Biochemist: What surface does the binder cover on our target, a bacterial HTH MerR-type domain-containing protein?

The target sequence is MSPQKLTVSQLARIVGVGPDSIRYYERIGIVPKAERSPAGYRLWTARDVQYLKWVPTAKRAGFTLHELAEIFRSYRAGSPPCRTVLDFLQQKLVDLDQEIDELSTLRTELRRVFVRWKGRLRQAAPGEFVHLFDDLHNVPIRQTTVGVKRKRRKAGEP

The starting binder is MTREERREAALARLRRDVEWLGEEFGINFDFDEEIEPLTLEEAEEALAAFDVFFEADEESGGNEDLDSPADHRLVLALDDLADAARRRAQ

Structure prediction before any mutation:
């Protein structure tokens, strides 16, 4: 009796994604390289389903597909992934701490602007225009969170 | 240039781009089995897919999480071409 093998369509249906996503995940290393049937189409095992099931949860936890592919390749090569996962989690926590600090600074500066505007409006003479925008140029520029970045180069450049 | 000379030139350019994918992102295409068998037209299609990808990547600022539409388009286009070549060999 042979272990059950799954086609792209069967695997996609079980997981609830499109077949193109399965082929993409194979190429980037989320699932292992498929075995090929005699007719040439891709086959995976039922055990391979588990890699695909981890993807949505890990992405919600902040892992990129690149990070997951690296973790899963290490796992399949027989290396315990614990250190790799801990290193990624540590970096995610560092990034979150930085974002919290940036948002806290912004909140503090907006509170200062709010208090100043309230005071200026309370003290404004009837018909006096209050120049509130003067205070806004001092508010720190909020930067978006940057995920794991790898500088890309154009292929073929010397 | 003859068609075969053009094909070989296209494959040489593709080798560099495919090696870059493997080195930078761990995305591997077997050159001898999946790329070298491409026809001239297929090799030119693959090069065009890389050109589109590099243009989109520059505009986006180089998002490297392997989940952008540009990443999907490039990888799936190459995979389609490799599958077509495999089917011809059977």
């Amino acid at each position: 009796m042979s272990p059950q093998k799954l086609t792209v369509s069967q695997l996609a249906r079980i997981v609830g994604v499109g077949p193109d996503s399965i082929r993409y995940y194979e190429r980037i290393g989320i699932v292992p390289k498929a075995e090929r049937s005699p007719a040439g189409y891709r086959l995976w095992t039922a055990r391979d389903v588990q890699y695909l099931k981890w993807v949505p949860t890990a992405k919600r936890a902040g892992f990129t597909l690149h990070e997951l592919a690296e973790i899963f390749r290490s796992y399949r090569a027989g290396s315990p992934p614990c250190r790799t996962v801990l290193d990624f989690l540590q970096q995610k926590l560092v990034d979150l701490d930085q974002e919290i600090d940036e948002l806290s600074t912004l909140r503090t500066e907006l509170r200062r602007v709010f208090v100043r505007w309230k005071g200026r409006l309370r003290q404004a003479a009837p018909g006096e225009f209050v120049h509130l925008f003067d205070d806004l140029h001092n508010v720190p520029i909020r930067q978006t969170t940057v995920g794991v970045k790898r500088k890309r180069r154009k292929a073929g450049e010397p | 240039m003859t068609r075969e000379e053009r094909r070989e030139a296209a494959l040489a350019r593709l080798r560099r781009d495919v090696e870059w994918l493997g080195e930078e992102f761990g995305i591997n295409f077997d050159f001898d089995e999946e790329i070298e068998p491409l026809t001239l037209e297929e090799a030119e299609e693959a090069l065009a897919a890389f050109d589109v990808f590099f243009e989109a990547d520059e505009e986006s600022g180089g998002n490297e999480d392997l989940d952008s539409p540009a990443d999907h388009r490039l990888v799936l286009a190459l995979d389609d071409l490799a599958d077509a070549a495999r089917r011809r060999a059977q």

Structural biologist: It covers a helical patch around the target's Arg23, Tyr24 and Arg27, neighbouring strands bearing Arg36 and Arg42, the region around His66, and a basic tail. The structures are computed, and every effect on binding is a calculation too, with no measurement behind it.

Biochemist: The first step makes p.Asn28Ser, p.Glu64Leu and p.Asp71Leu in the binder. What do the old residues touch?

Structural biologist: The backbone of loop residue Asn28 hydrogen-bonds to target Arg27. Glu64, also in a loop, meets target Lys149 and Arg150, while Asp71 in helix 4 pairs with target Arg152. The variant is far less likely to bind, by the model, and is dropped. It has no reliable placement, so I cannot describe new contacts or blame any single replacement.

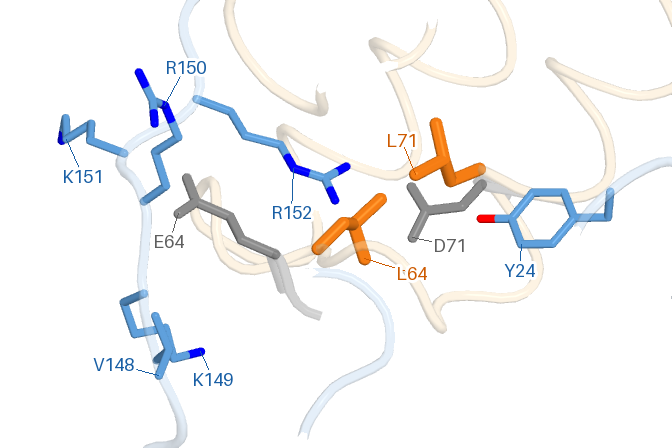
Replacements p.Glu64Leu and p.Asp71Leu, laid onto the earlier pose near target Tyr24, Arg150 and Arg152, with old side chains gray, new ones orange and target residues blue. Dashes in these pictures mark polar contacts in a single prediction; the text counts only contacts that most of the models share.

Biochemist: What about p.Glu34Asp, p.Asp57Leu and p.Glu64Ala together?

Structural biologist: Glu34 in helix 2 forms a salt bridge with target Arg27, Asp57 in helix 3 forms one with target Arg152, and Glu64 lies against the tail. The combination is predicted to diminish binding, so the starting design stays. The binder shifts: Asp34 loses steady contact, Leu57 meets target Arg150, and Ala64 meets target Gly147. The lost charge pairs may matter, but their effects cannot be separated.

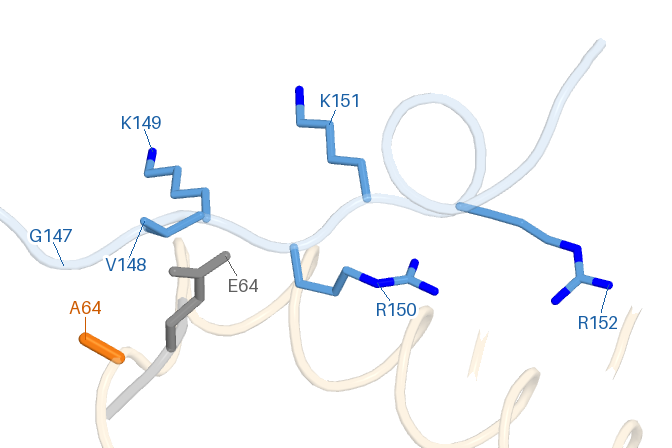
Replacement p.Glu64Ala beside the target stretch from Gly147 to Arg152.

Biochemist: And p.Asp17Asn, in helix 1?

Structural biologist: Asp17 only grazes target Ala155. With asparagine the design is more likely to bind, by the model, and this becomes the best design so far. Asn17 is just as peripheral, although binder Asp79 now also packs against target Arg27. The replacement removes a charge with little change in shape; the contacts don't reveal why that helps.

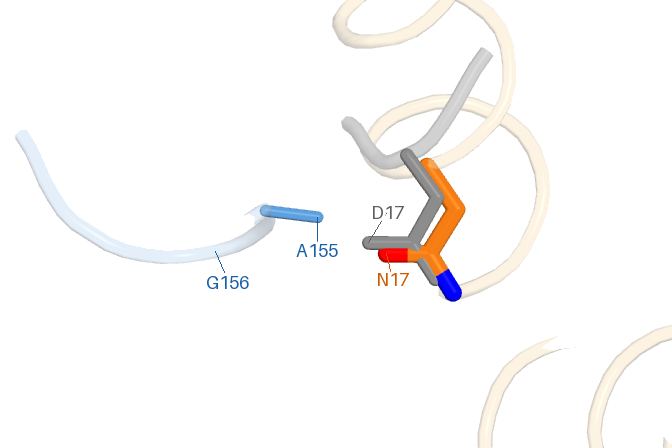
Replacement p.Asp17Asn near target Ala155 and Gly156.

Biochemist: What does p.His72Arg do on that background?

Structural biologist: His72, in helix 4, rests against target Tyr24. Arginine is predicted to boost binding and is carried forward. It keeps the tyrosine contact and adds a hydrogen bond to target Ser21. Its longer side chain may cover this spot more fully.

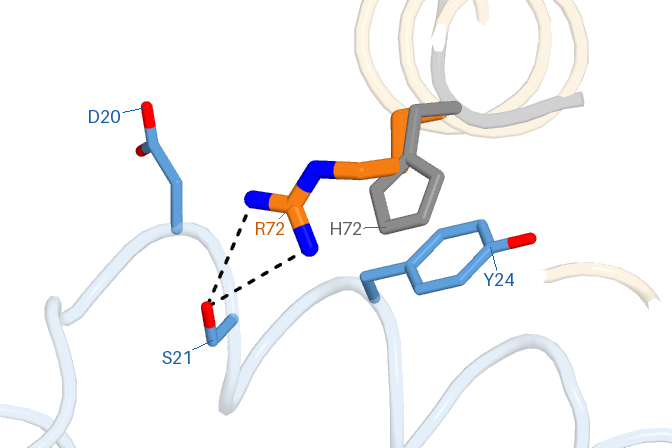
Replacement p.His72Arg with target Asp20, Ser21 and Tyr24.

Biochemist: How does p.Trp20Tyr compare?

Structural biologist: Trp20, in helix 1, lies along target Arg153, Lys154 and Ala155, hydrogen-bonding to the Arg153 backbone. Predicted binding is essentially unchanged, and tryptophan stays. Tyr20 makes no lasting contact, which suggests that this hold on the tail contributes little.

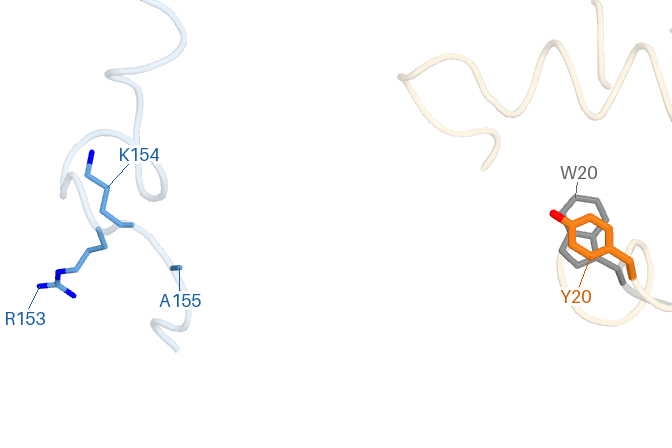
Replacement p.Trp20Tyr beside target Arg153, Lys154 and Ala155.

Biochemist: What happens with p.Leu66Phe?

Structural biologist: Binder Leu66 sits in a loop, with its side chain against target Ile28 and His66 and its backbone hydrogen-bonded to target Tyr24. Phenylalanine is predicted to diminish binding sharply, so leucine remains. The backbone bond survives, but the packing disappears, and new contacts from binder Phe25 and Asp65 do not compensate. A broad, rigid ring probably fits poorly where leucine nestles.

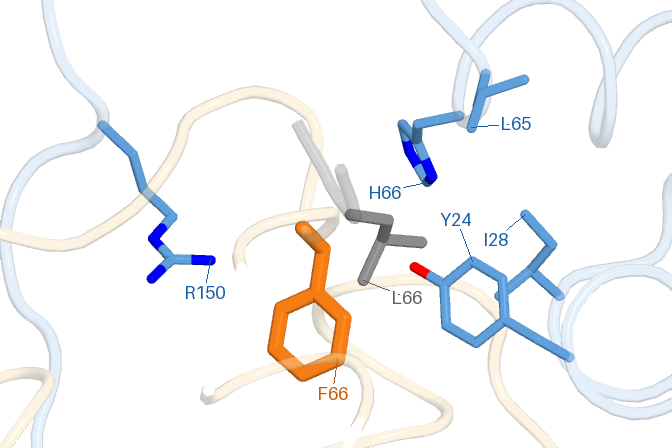
Replacement p.Leu66Phe among target Tyr24, Ile28, Leu65 and His66.

Biochemist: Next door, p.Asp67Lys reverses a charge.

Structural biologist: Asp67 forms a salt bridge with target Lys59 and touches target Leu65. The variant is about as likely to bind, by the model, and is not adopted. Lys67 has no stable partner, and binder Leu66 loses its contacts with target Tyr24 and Ile28, while binder Asp71 picks up Tyr24. That rearrangement may offset the losses, and the salt bridge appears dispensable.

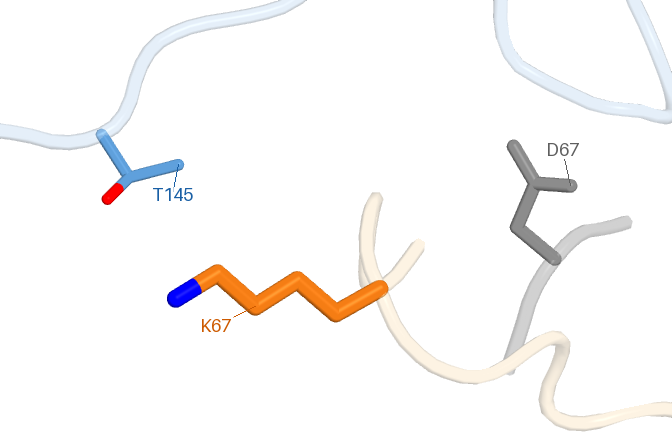
Replacement p.Asp67Lys near target Thr145, with the old binder laid onto the new pose.

Biochemist: What about p.Glu34Val by itself?

Structural biologist: Glu34 is still paired with target Arg27. This variant is much less likely to bind, by the model, and is set aside. Val34 finds no partner, and binder Ile27 also stops packing on that arginine. Valine has neither the charge nor the reach of glutamate. Since the shorter aspartate also lost contact earlier, I infer that the salt bridge needs both.

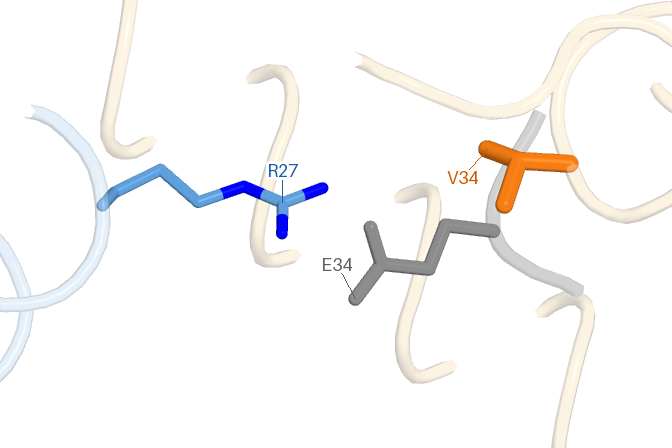
Replacement p.Glu34Val opposite target Arg27.

Biochemist: Back in helix 4, how does p.Arg72Phe fare?

Structural biologist: Arg72 bonds to target Ser21 and leans on Tyr24. The model sees no real change in binding, so arginine is retained. Phe72 gives up the hydrogen bond but packs against target Asp20 and Tyr24. Neither that bond nor a positive charge seems essential; a side chain larger than histidine may be what counts.

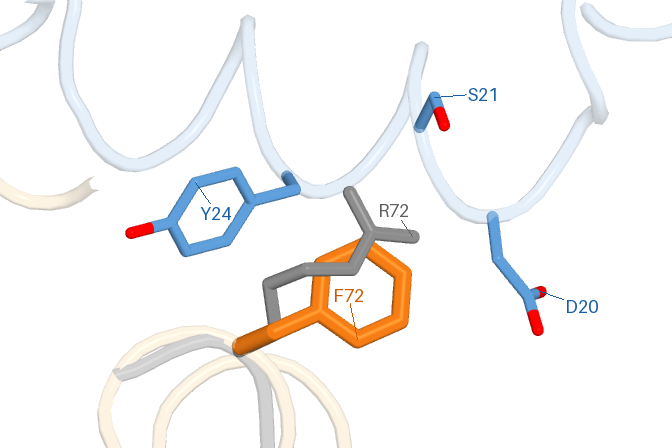
Replacement p.Arg72Phe with target Asp20, Ser21 and Tyr24.

Biochemist: Now take p.Phe53Val, p.Leu66Ile and p.Leu76Asn together.

Structural biologist: Phe53 in helix 3 touches target Arg152, Leu66 sits against target Ile28 and His66, and Leu76 in helix 4 covers target Asp20, Arg23 and Tyr24. The set is predicted to diminish binding greatly and is discarded. Val53 and Asn76 hardly reach those partners, and Ile66 keeps only its backbone bond to Tyr24. Lost nonpolar packing is a plausible cause, though no single position can be held responsible.

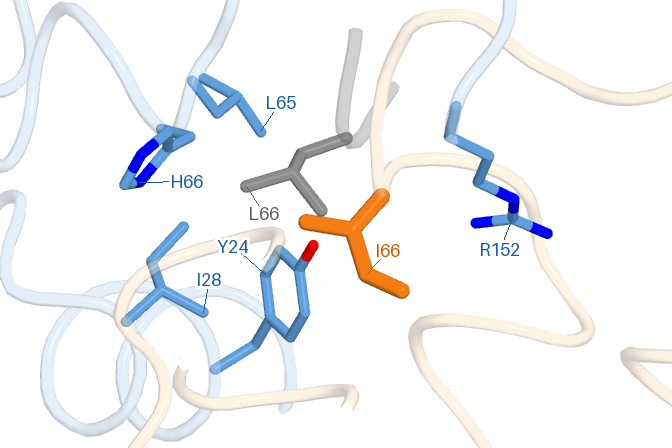
Replacement p.Leu66Ile among target Tyr24, Ile28, Leu65 and His66.

Biochemist: Another step combines p.Glu64Leu and p.Asp71Leu with p.Arg86Ile.

Structural biologist: In the best design so far, Glu64 runs along target Arg150 to Arg152, and Asp71 only brushes target Tyr24 and Arg152. Arg86, in helix 4, sits close to the like charge of target Arg36. This combination is more likely to bind, by the model, and all its replacements are kept. Leu64 leaves the tail, Leu71 skims Tyr24, and Ile86 packs on Arg36. Binder Leu66 and Asp67 also gain contacts with target Leu65. Relief of charge repulsion may help, but it is not isolated. The same leucines featured in the first step, which casts suspicion on p.Asn28Ser, although the background differs too.

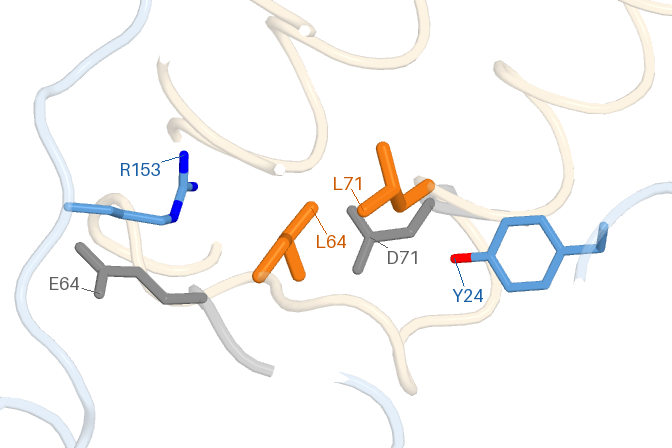
Replacements p.Glu64Leu and p.Asp71Leu near target Tyr24 and Arg153, with the old binder laid onto the new pose.

Biochemist: What follows from p.Glu36Ala?

Structural biologist: Binder Glu36, in helix 2, has no regular contact with the target. Alanine leaves predicted binding about level and is not taken up. It makes no contact either, which probably explains the indifference. Elsewhere, binder Asp83 gains a salt bridge to target Arg42, while binder Asp67 loses its own to Lys59.

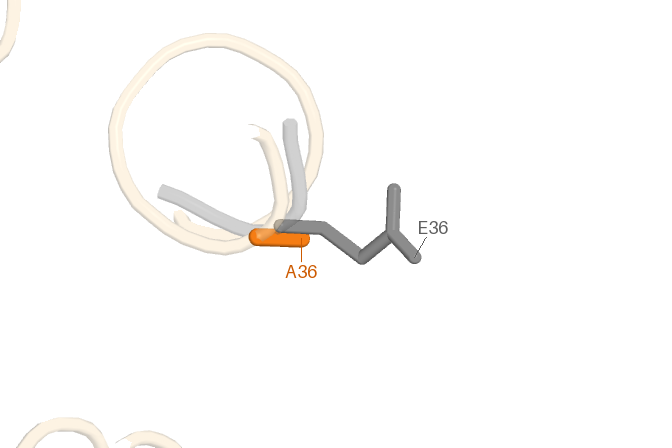
Replacement p.Glu36Ala, with no target residue close enough to draw.

Biochemist: And p.Asp79Glu, which lengthens an acid?

Structural biologist: Asp79, in helix 4, forms salt bridges with target Arg23, Arg27 and Arg42, close to target Glu26. The longer acid is predicted to diminish binding, so aspartate stays. Glu79 holds Arg27 and Arg42 but loses Arg23. Further along, binder Asp83 trades target Arg36 for Arg42, and Ile86 and Arg87 lose their packing. The extra methylene probably misplaces the charge within the arginine cluster and unsettles the end of the helix.

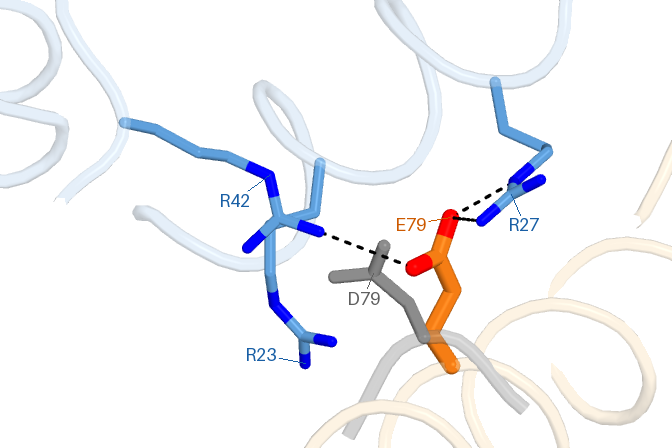
Replacement p.Asp79Glu among target Arg23, Arg27 and Arg42.

Biochemist: How about p.Gly22Arg?

Structural biologist: Gly22, in helix 1, makes no sustained target contact. By the model, binding is about equally likely with arginine, and glycine is kept. Arg22 engages nothing either, so the position seems to lie outside the interface. Binder Asp67 again loses target Lys59 without evident cost.

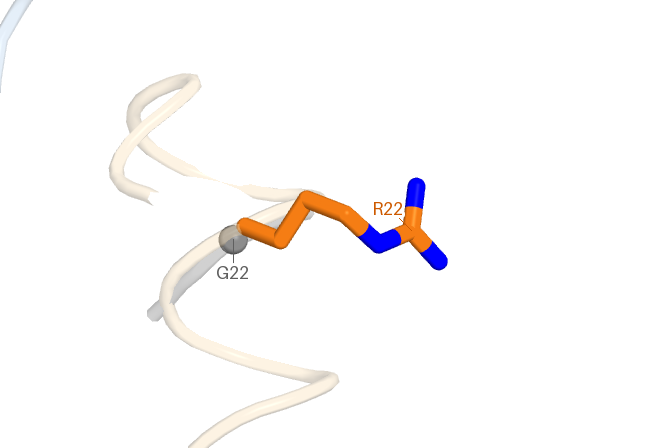
Replacement p.Gly22Arg, with no target residue near enough to show.

Biochemist: And p.Phe54Ser?

Structural biologist: Phe54, in helix 3, touched target Ala155 in the starting design but no longer does so consistently. Serine makes little difference to predicted binding and is not carried forward. It just grazes Ala155, while binder Glu58 gains a salt bridge to target Lys154. Once more, a change along the tail seems to count for little.

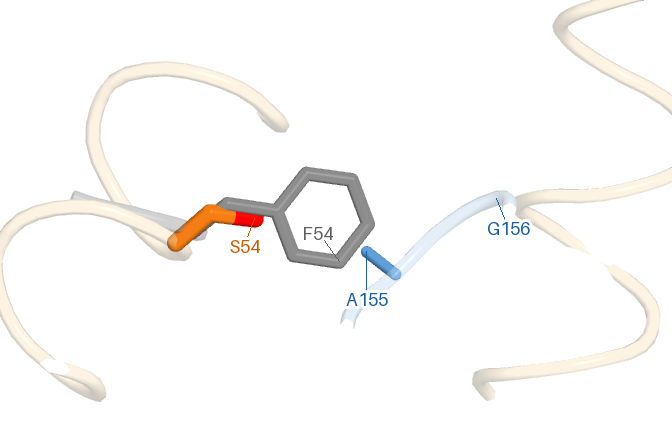
Replacement p.Phe54Ser near target Ala155 and Gly156.

Biochemist: Which design comes out best overall?

Structural biologist: The one carrying p.Asp17Asn, p.Glu64Leu, p.Asp71Leu, p.His72Arg and p.Arg86Ile. It is far more likely to bind than the start, by the model, and its interface is predicted with confidence.

Its sequence is MTREERREAALARLRRNVEWLGEEFGINFDFDEEIEPLTLEEAEEALAAFDVFFEADEESGGNLDLDSPALRRLVLALDDLADAAIRRAQ

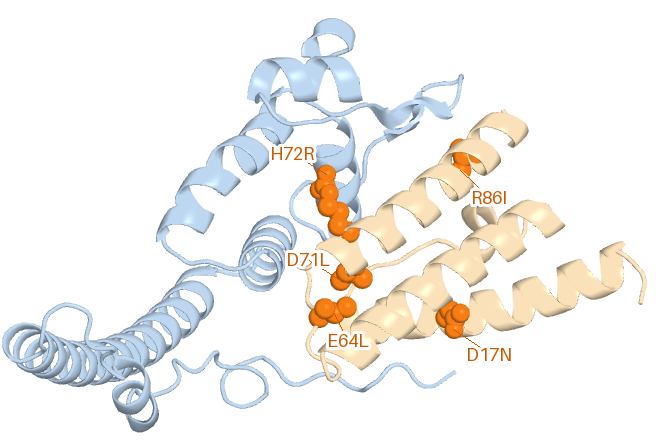
The whole final complex, with the target pale blue, the binder pale orange and side chains that differ from the start as orange spheres.

Biochemist: So what does this target want from a binder?

Structural biologist: The predictions favor well-placed acids facing its arginines: binder Glu34 reaching target Arg27, and the shorter Asp79 among target Arg23, Arg27 and Arg42. Binder Asp80 and Asp83 extend that network, though neither is varied here.

They also favor close packing around target Tyr24 and Ile28. That means leucine at binder position 66 and a large side chain, arginine or phenylalanine, at 72, with Val75 and Leu76 alongside in the modelled interface. Uncharged residues at binder positions 17, 64, 71 and 86 suit the best design, though only Asn17 is assessed alone. Contacts with the target's tail and Lys59 look negotiable.

The predictions argue against a bulky ring at binder position 66, a short nonpolar residue at 34 and a longer acid at 79. More tentatively, avoid replacing binder Asn28, shrinking the nonpolar contacts, or placing a positive charge beside target Arg36.